Successive Side-Chain Changes in a Nanobody Against an ABM Domain-Containing Protein

The target was an ABM domain-containing protein from Myxococcota, and the binder was a nanobody; residues are numbered sequentially along each chain.

Target sequence: MANMVIAVYRPREGHEARLLEVVREHVPALRRLGLATARPPVVLRAKDGSLLEIFEWVSAEAVEKAHHHPEVQKLWARFEEVCEWTPLGALEEAKVPFSHFDLVEF

Starting nanobody sequence: QVQLQESGGGLVQAGGSLRLSCAASGSTRFILAMTWYRQAPGKQREWVATMENDGSLTYASSVEGRFTLSRDNAKNTVYLQMNSLKPEDTAVYYCNLEGLFLEYWGQGTQVTVSS

Co-folded model of the target and the binder:
């Protein structure tokens, strides 16, 4: 069953541009591997500089396959170098009912 | 894939101790946290304690001071040392591993504390 997710990436100091490049590559790579659906991702920027990536996995099995796929592991290692994975609830935007974000276009 | 095996549950008298183990098999790259939960019959699942990948430890107030998390990286195993057990600690204890975009659950181990 397909599954929508919201990932939050808080850039490490000085790595904002590198994070943006990795995010640009992420869903396209997952789609080429048959792991993400054809639904276009939505990428947002929060006030603190964090990026939100909203996208759809093909299935729970696809997520499991991603964890063991060498190409995905290399890509996620790049994320690990440039950001921290943080809870959605840590964003100030998560504390108000009508949050605004900047849309990120590639 | 990762598979979790809990062990160490059992029957113990109030005031006693048990040590639960959660052994992970398979690749644990990109695992962010390990959490123990418990669920007593007819109750909602309750968070007990979390070990984050950086070694940070947090505990529910109901168990703080009595329960201690530790790990053995060589065995890829996390332990929950439960001391000063009370009847209200009776529950099935579940191990949870959180990774990127997924989580893994063990099947649980029963802990029963008699008064």
């Amino acid at each position: 069953m397909a599954n929508m997710v919201i990932a939050v990436y808080r850039p490490r100091e000085g790595h904002e541009a590198r994070l943006l490049e990795v995010v640009r590559e992420h869903v396209p790579a997952l789609r080429r591997l048959g792991l993400a659906t054809a639904r276009p991702p939505v990428v947002l920027r929060a006030k603190d500089g964090s990026l939100l990536e909203i996208f759809e996995w093909v299935s729970a099995e696809a997520v499991e396959k991603a964890h063991h796929h060498p190409e995905v592991q290399k890509l996620w290692a790049r994320f690990e170098e440039v950001c921290e994975w943080t809870p959605l609830g840590a964003l100030e935007e998560a504390k108000v009912p009508f949050s605004h974000f900047d849309l990120v276009e590639f | 894939q990762v598979q979790l095996q809990e062990s160490g549950g059992g029957l113990v008298q109030a005031g006693g101790s048990l040590r639960l183990s959660c052994a992970a098999s398979g690749s644990t790259r990109f695992i962010l946290a390990m959490t123990w939960y418990r669920q007593a019959p007819g109750k909602q699942r309750e968070w007990v304690a979390t070990m984050e990948n950086d070694g940070s430890l947090t505990y529910a107030s109901s168990v703080e001071g009595r329960f201690t998390l530790s790990r053995d990286n060589a065995k890829n195993t996390v332990y929950l040392q439960m001391n000063s057990l009370k009847p209200e600690d009776t529950a099935v204890y579940y191990c949870n591993l959180e990774g990127l975009f997924l989580e893994y659950w063990g099947q649980g181990t029963q802990v029963t504390v008699s008064s």

All structures and binding outcomes described here were computed by a structure prediction model; none was measured in an assay.

The first trial combined F30W in CDR1 with N53K in CDR2. Of F30W/N53K, it can be noted that the pair was predicted to improve affinity for the target. F30 had packed against target residues Q73, W76 and A77; W30 kept all three and added H67. N53 had made no steady contact, whereas K53 formed a salt bridge with target E80. The larger aromatic surface and the new charge pairing may both have helped, though the trial did not separate them. Both swaps were carried forward.

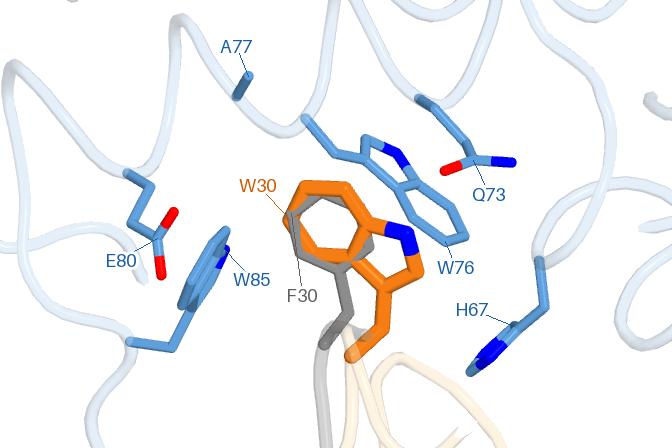
The F30W swap, with the old side chain in gray, the new one in orange and target residues, including H67, Q73, W76 and A77, in blue. The close-ups each come from a single predicted structure, whose polar contacts are dashed; the description keeps to bonds found in a majority of the models.

The second trial made two swaps in CDR3, L100Y and L102G. Predicted affinity for the target after L100Y/L102G was reduced, and the parent sequence stood. Y100 kept the backbone hydrogen bond to H67 and gained side-chain hydrogen bonds to E80 and W85. G102, however, nearly lost touch with the target, where L102 had packed on V63 and H67. The pose also shifted, costing the binder's L32 its packing on W85 and K53 its salt bridge with E80. Glycine's lack of a side chain probably contributed.

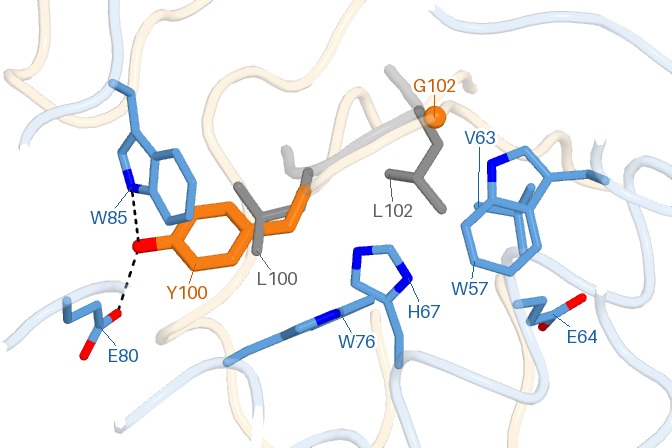
The L100Y and L102G swaps, drawn with target residues including V63, H67, E80 and W85.

The third trial joined M34D in CDR1, E52R in CDR2, and F101Y and L102T in CDR3. M34D/E52R/F101Y/L102T rendered the binder more potent at binding the target, by prediction. Positions 34 and 52 made no steady target contact before or after. F101 had sat among V5, A7, H26, F55, W57 and W76; Y101 kept most of that packing, exchanged H26 for V63 and gained a hydrogen bond to Y9. T102 kept V63 but lost H67. Tyrosine's added hydroxyl plausibly helped, but the trial did not isolate it. All four swaps entered the parent sequence.

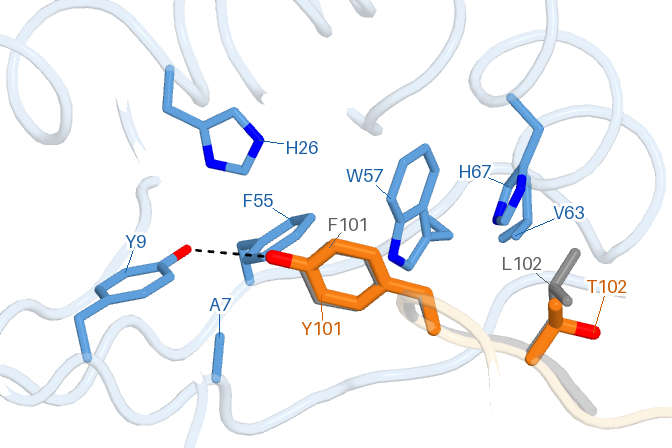
The F101Y and L102T swaps, drawn with target residues including Y9, H26, V63 and H67.

The fourth trial combined W30F and L32Q in CDR1 with Y104R in CDR3. The W30F/L32Q/Y104R variant was predicted to bind the target far worse, and was set aside. F30 lost the contacts of W30 with H67 and A77, although it reached E80. Q32 made only marginal contact with W85, on which L32 had packed. R104 exchanged the tyrosine's hydrogen bond to E64 for a salt bridge. That new charge pairing evidently did not offset the rest, perhaps because hydrophobic contact had been reduced.

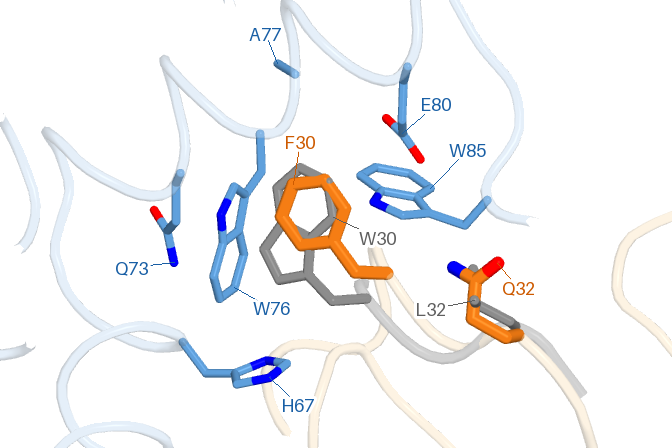
The W30F and L32Q swaps, drawn with target residues including H67, W76, A77 and W85.

The fifth trial made two CDR3 swaps, Y101V and Y104T. Against the target, the Y101V/Y104T variant was predicted to perform far worse than the parent sequence, which was retained. Y101 had packed on V5, A7, F55, W57, V63 and W76 and hydrogen-bonded to Y9, while Y104 had packed on and hydrogen-bonded to E64. The model settled on no reliable pose for the variant, so its new contacts cannot be read. Both replacements are much smaller than tyrosine, which may have left the site poorly filled.

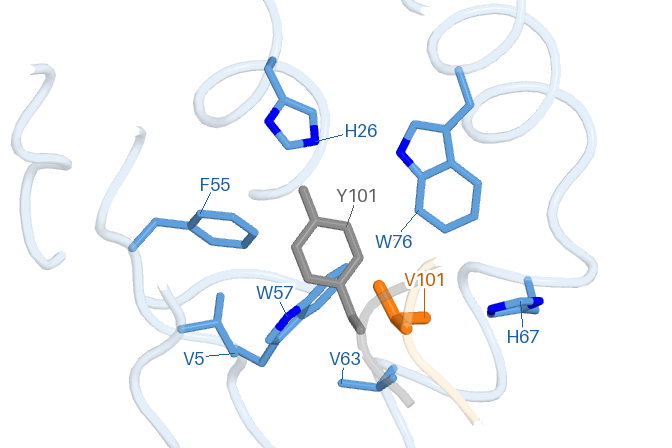
The Y101V swap, drawn with target residues including V5, F55, W57 and W76.

The sixth trial combined W30Y in CDR1, K53G in CDR2 and Y101L in CDR3. One would expect the W30Y/K53G/Y101L variant to bind the target much more weakly than the parent sequence, which remained in place. The swaps touched the W30 packing on H67, Q73, W76 and A77, the K53 salt bridge with E80, and the Y101 contacts, including its hydrogen bond to Y9. Again no trustworthy pose emerged. Glycine cannot replace lysine's charge, nor leucine tyrosine's hydroxyl, but the share of each swap is unknown.

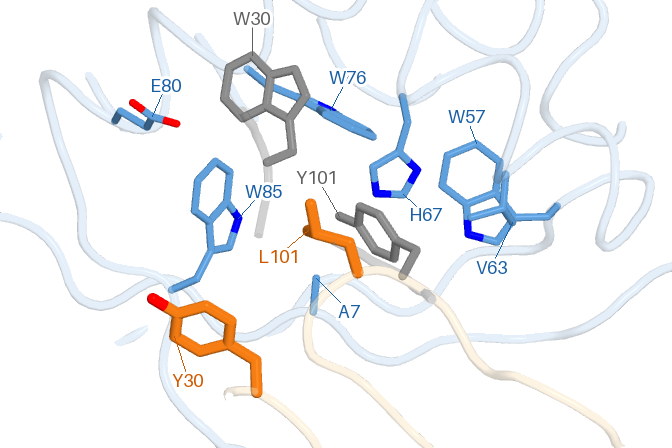
The Y101L and W30Y swaps, drawn with target residues including W57, H67, W76 and E80.

The seventh trial paired L100F with Y104H, both in CDR3. Of L100F/Y104H, it can be noted that the pair was predicted to weaken affinity for the target greatly; it was not kept. F100 retained the backbone hydrogen bond to H67 and the packing on W76 and W85. H104, by contrast, made no steady contact, so both the hydrogen bond to E64 and the packing there vanished. The contacts of Q1 with H68 and of T102 with V63 were also lost. The missing anchor at E64 is the likelier reason.

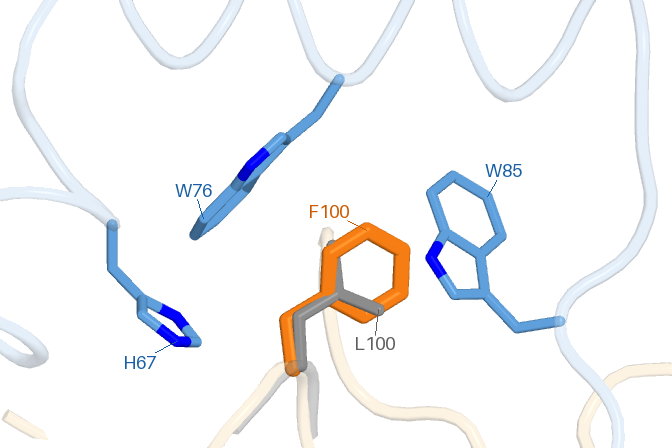
The L100F swap, drawn with target residues H67, W76 and W85.

The eighth trial combined W30L in CDR1 with L100F in CDR3. Predicted affinity for the target after W30L/L100F was greatly reduced, and the parent sequence stood. L30 packed only on W76, giving up H67, Q73 and A77. F100 kept its earlier contacts and added E80. Nearby, the binder's R29 lost its salt bridge with E80. Leucine's smaller, non-aromatic side chain probably covered this helical surface less well than tryptophan had.

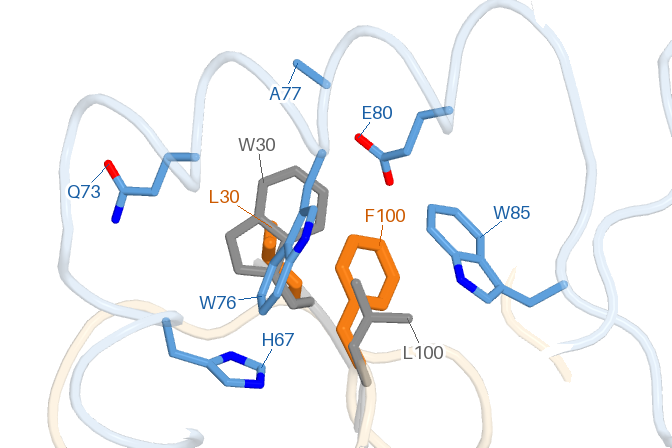
The L100F and W30L swaps, drawn with target residues including H67, Q73, W76 and A77.

The ninth trial joined R29Y in CDR1 and Y101H in CDR3. R29Y/Y101H rendered the binder far less potent at binding the target, by prediction, and neither swap was kept. Y29 still met E80, through packing and a hydrogen bond, but without the salt bridge of R29. H101 lost V5 and A7 and hydrogen-bonded to W57 instead of Y9. Histidine is smaller and more polar than tyrosine, which may suit this largely hydrophobic pocket poorly.

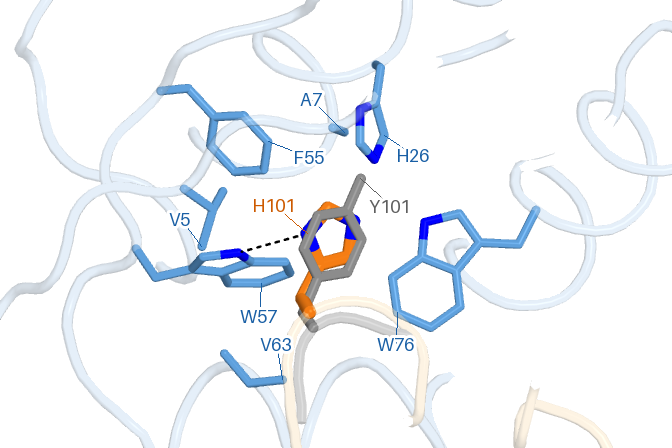
The Y101H swap, drawn with target residues including V5, A7, W57 and V63.

The tenth trial made the CDR3 swaps L100F and Y104I. The L100F/Y104I variant was predicted to bind the target far worse, leaving the parent sequence unchanged. F100 reproduced the contacts of L100 with H67, W76 and W85. I104 made no steady contact in place of the tyrosine's packing and hydrogen bond at E64. An aliphatic side chain cannot form that hydrogen bond, which offers a probable reason.

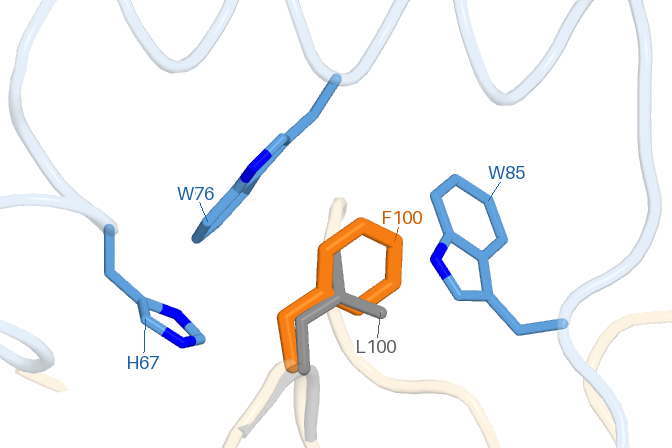
The L100F swap alongside target residues H67, W76 and W85.

The eleventh trial paired L32W in CDR1 with L100I in CDR3. Against the target, the L32W/L100I variant was predicted to perform worse than the parent sequence, and was dropped. W32 still packed on W85 and added a hydrogen bond to that residue's backbone. I100 kept every contact of L100, and T102 gained H67. The listed contacts therefore do not explain the loss.

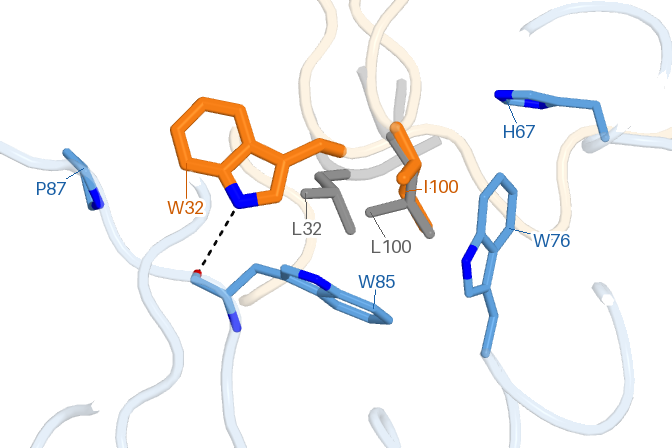
The L100I and L32W swaps, drawn with target residues H67, W76, W85 and P87.

The twelfth trial combined R29T and L32I in CDR1 with Y101F and Y104W in CDR3. One would expect the R29T/L32I/Y101F/Y104W variant to bind the target more weakly than the parent sequence, which was kept. T29 lost the salt bridge with E80, and I32 lost its contact with W85. F101 regained H26 but gave up V63 and the hydrogen bond to Y9. W104 preserved the contacts with E64 and added H67. The lost charge pairing may have mattered, among other changes.

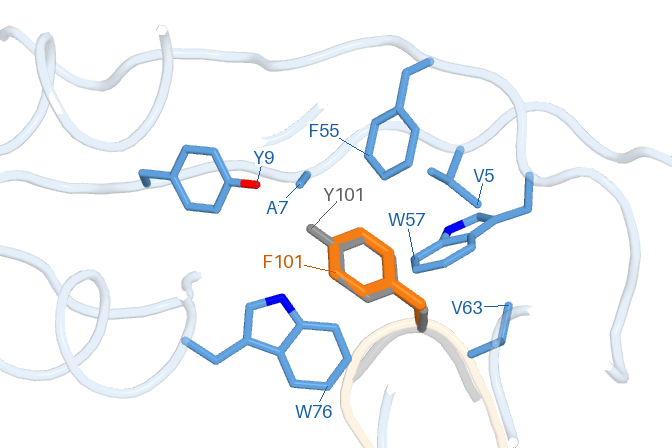
The Y101F swap, drawn with target residues including Y9, F55, W57 and V63.

The thirteenth trial joined W30F in CDR1 with Y101F and T102I in CDR3. Of W30F/Y101F/T102I, it can be noted that the set was predicted to weaken affinity for the target, and it was rejected. F30 lost H67, and F101 lost V63 and the hydrogen bond to Y9. I102 extended its packing from V63 to E64 and H67, and the binder's T28 gained a hydrogen bond to H67. These gains did not compensate, possibly because phenylalanine lacks tyrosine's hydroxyl.

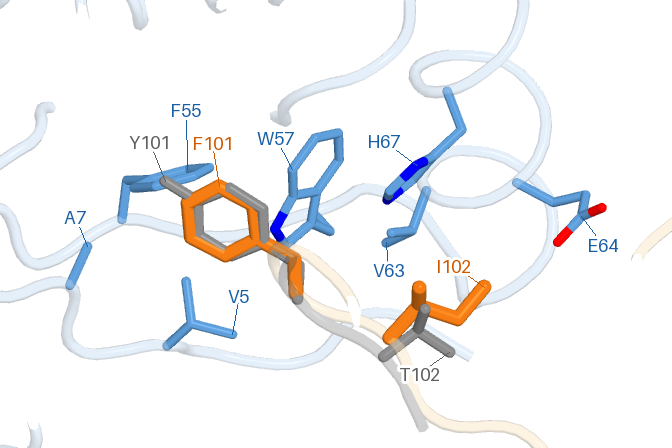
The Y101F and T102I swaps, drawn with target residues including V5, W57, V63 and H67.

The fourteenth trial combined I31A and A33S in CDR1 with E98Q in CDR3. Predicted affinity for the target after I31A/A33S/E98Q was improved, and all three swaps joined the parent sequence. None of these positions made steady target contact before or after. The only recorded change was the loss of the backbone hydrogen bond from Q1 to H68, so the contacts do not explain the gain.

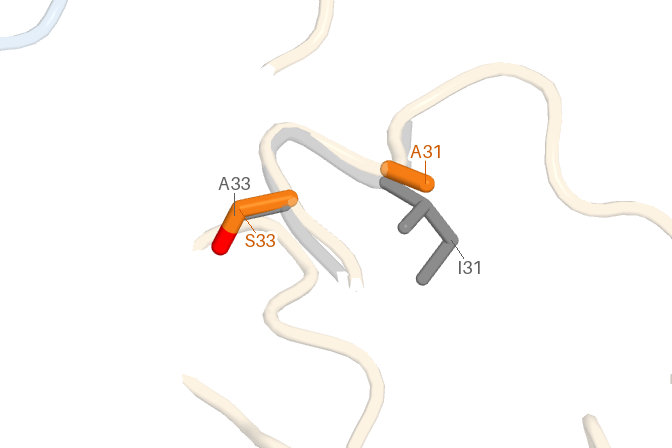
The I31A and A33S swaps, with no target residue close enough to be drawn.

The fifteenth trial paired L100F with Y104K in CDR3. L100F/Y104K rendered the binder far less potent at binding the target, by prediction, and was discarded. F100 kept its contacts and packed on H67 as well. K104 made no steady contact, despite a charge opposite to that of E64. Elsewhere, Q1 lost E64, R29 lost its salt bridge with E80 and W30 lost Q73. Losing the tyrosine's hold on E64 may have contributed.

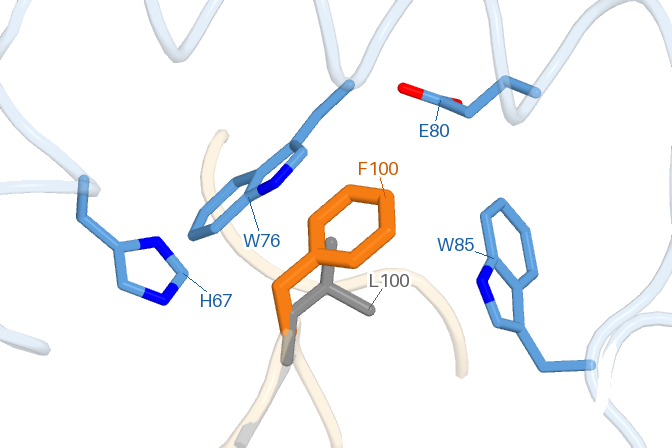
The L100F swap, drawn with target residues H67, W76, E80 and W85.

The sixteenth trial combined K53R in CDR2 with Y101I in CDR3. The K53R/Y101I variant was predicted to bind the target far worse, and the parent sequence was retained. K53 had formed a salt bridge with E80, and Y101 had filled its pocket and hydrogen-bonded to Y9. The model gave no dependable pose for the variant. Arginine keeps the positive charge, so the loss of tyrosine's ring and hydroxyl is the more plausible cause, though this was not isolated.

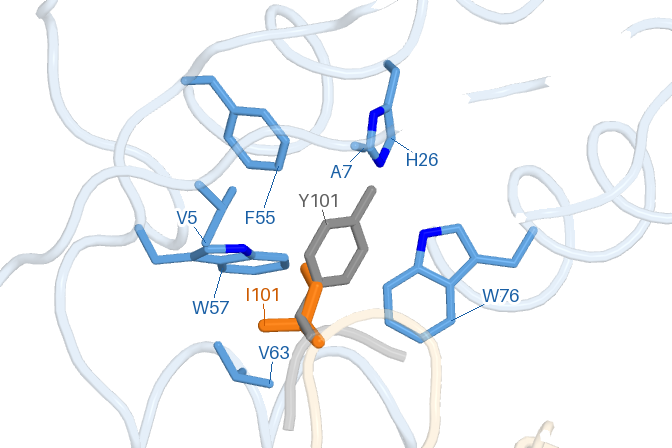
The Y101I swap, laid onto the earlier design's pose, with target residues including V5, F55, W57 and W76.

The best design overall was the one reached in the fourteenth trial, predicted to bind far better than the start.

Final nanobody sequence: QVQLQESGGGLVQAGGSLRLSCAASGSTRWALSDTWYRQAPGKQREWVATMRKDGSLTYASSVEGRFTLSRDNAKNTVYLQMNSLKPEDTAVYYCNLQGLYTEYWGQGTQVTVSS

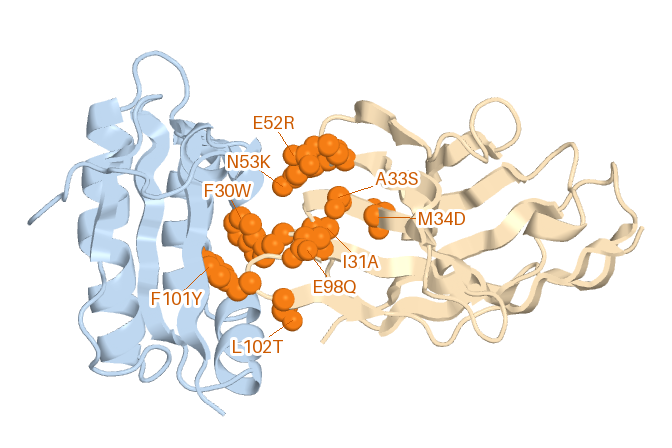
The whole final complex, with the target in pale blue, the binder in pale orange and the side chains that differ from the start as orange spheres.

Taken together, the predictions favor a binder that presents aromatic side chains to this target and places positive charge beside E80. Position 101 carries the centre of the interface: tyrosine was favored there, phenylalanine appeared only in weaker variants once tyrosine was in place, and valine, leucine, isoleucine and histidine all accompanied large losses. Position 30 favors tryptophan over H67, Q73, W76 and A77. Position 104 favors tyrosine at E64; arginine, threonine, histidine, isoleucine and lysine all accompanied large losses, and tryptophan a plain one. Leucine at 32 and 100 suits the surface around W76 and W85, and R29 and K53 suit E80. Small or aliphatic replacements at 101 and non-aromatic ones at 104 are best avoided. Every trial changed several residues at once, so these preferences remain provisional, particularly at 100, where phenylalanine was always tested beside a change at 30 or 104. Swaps away from the contact surface can also matter, for reasons the contacts do not show.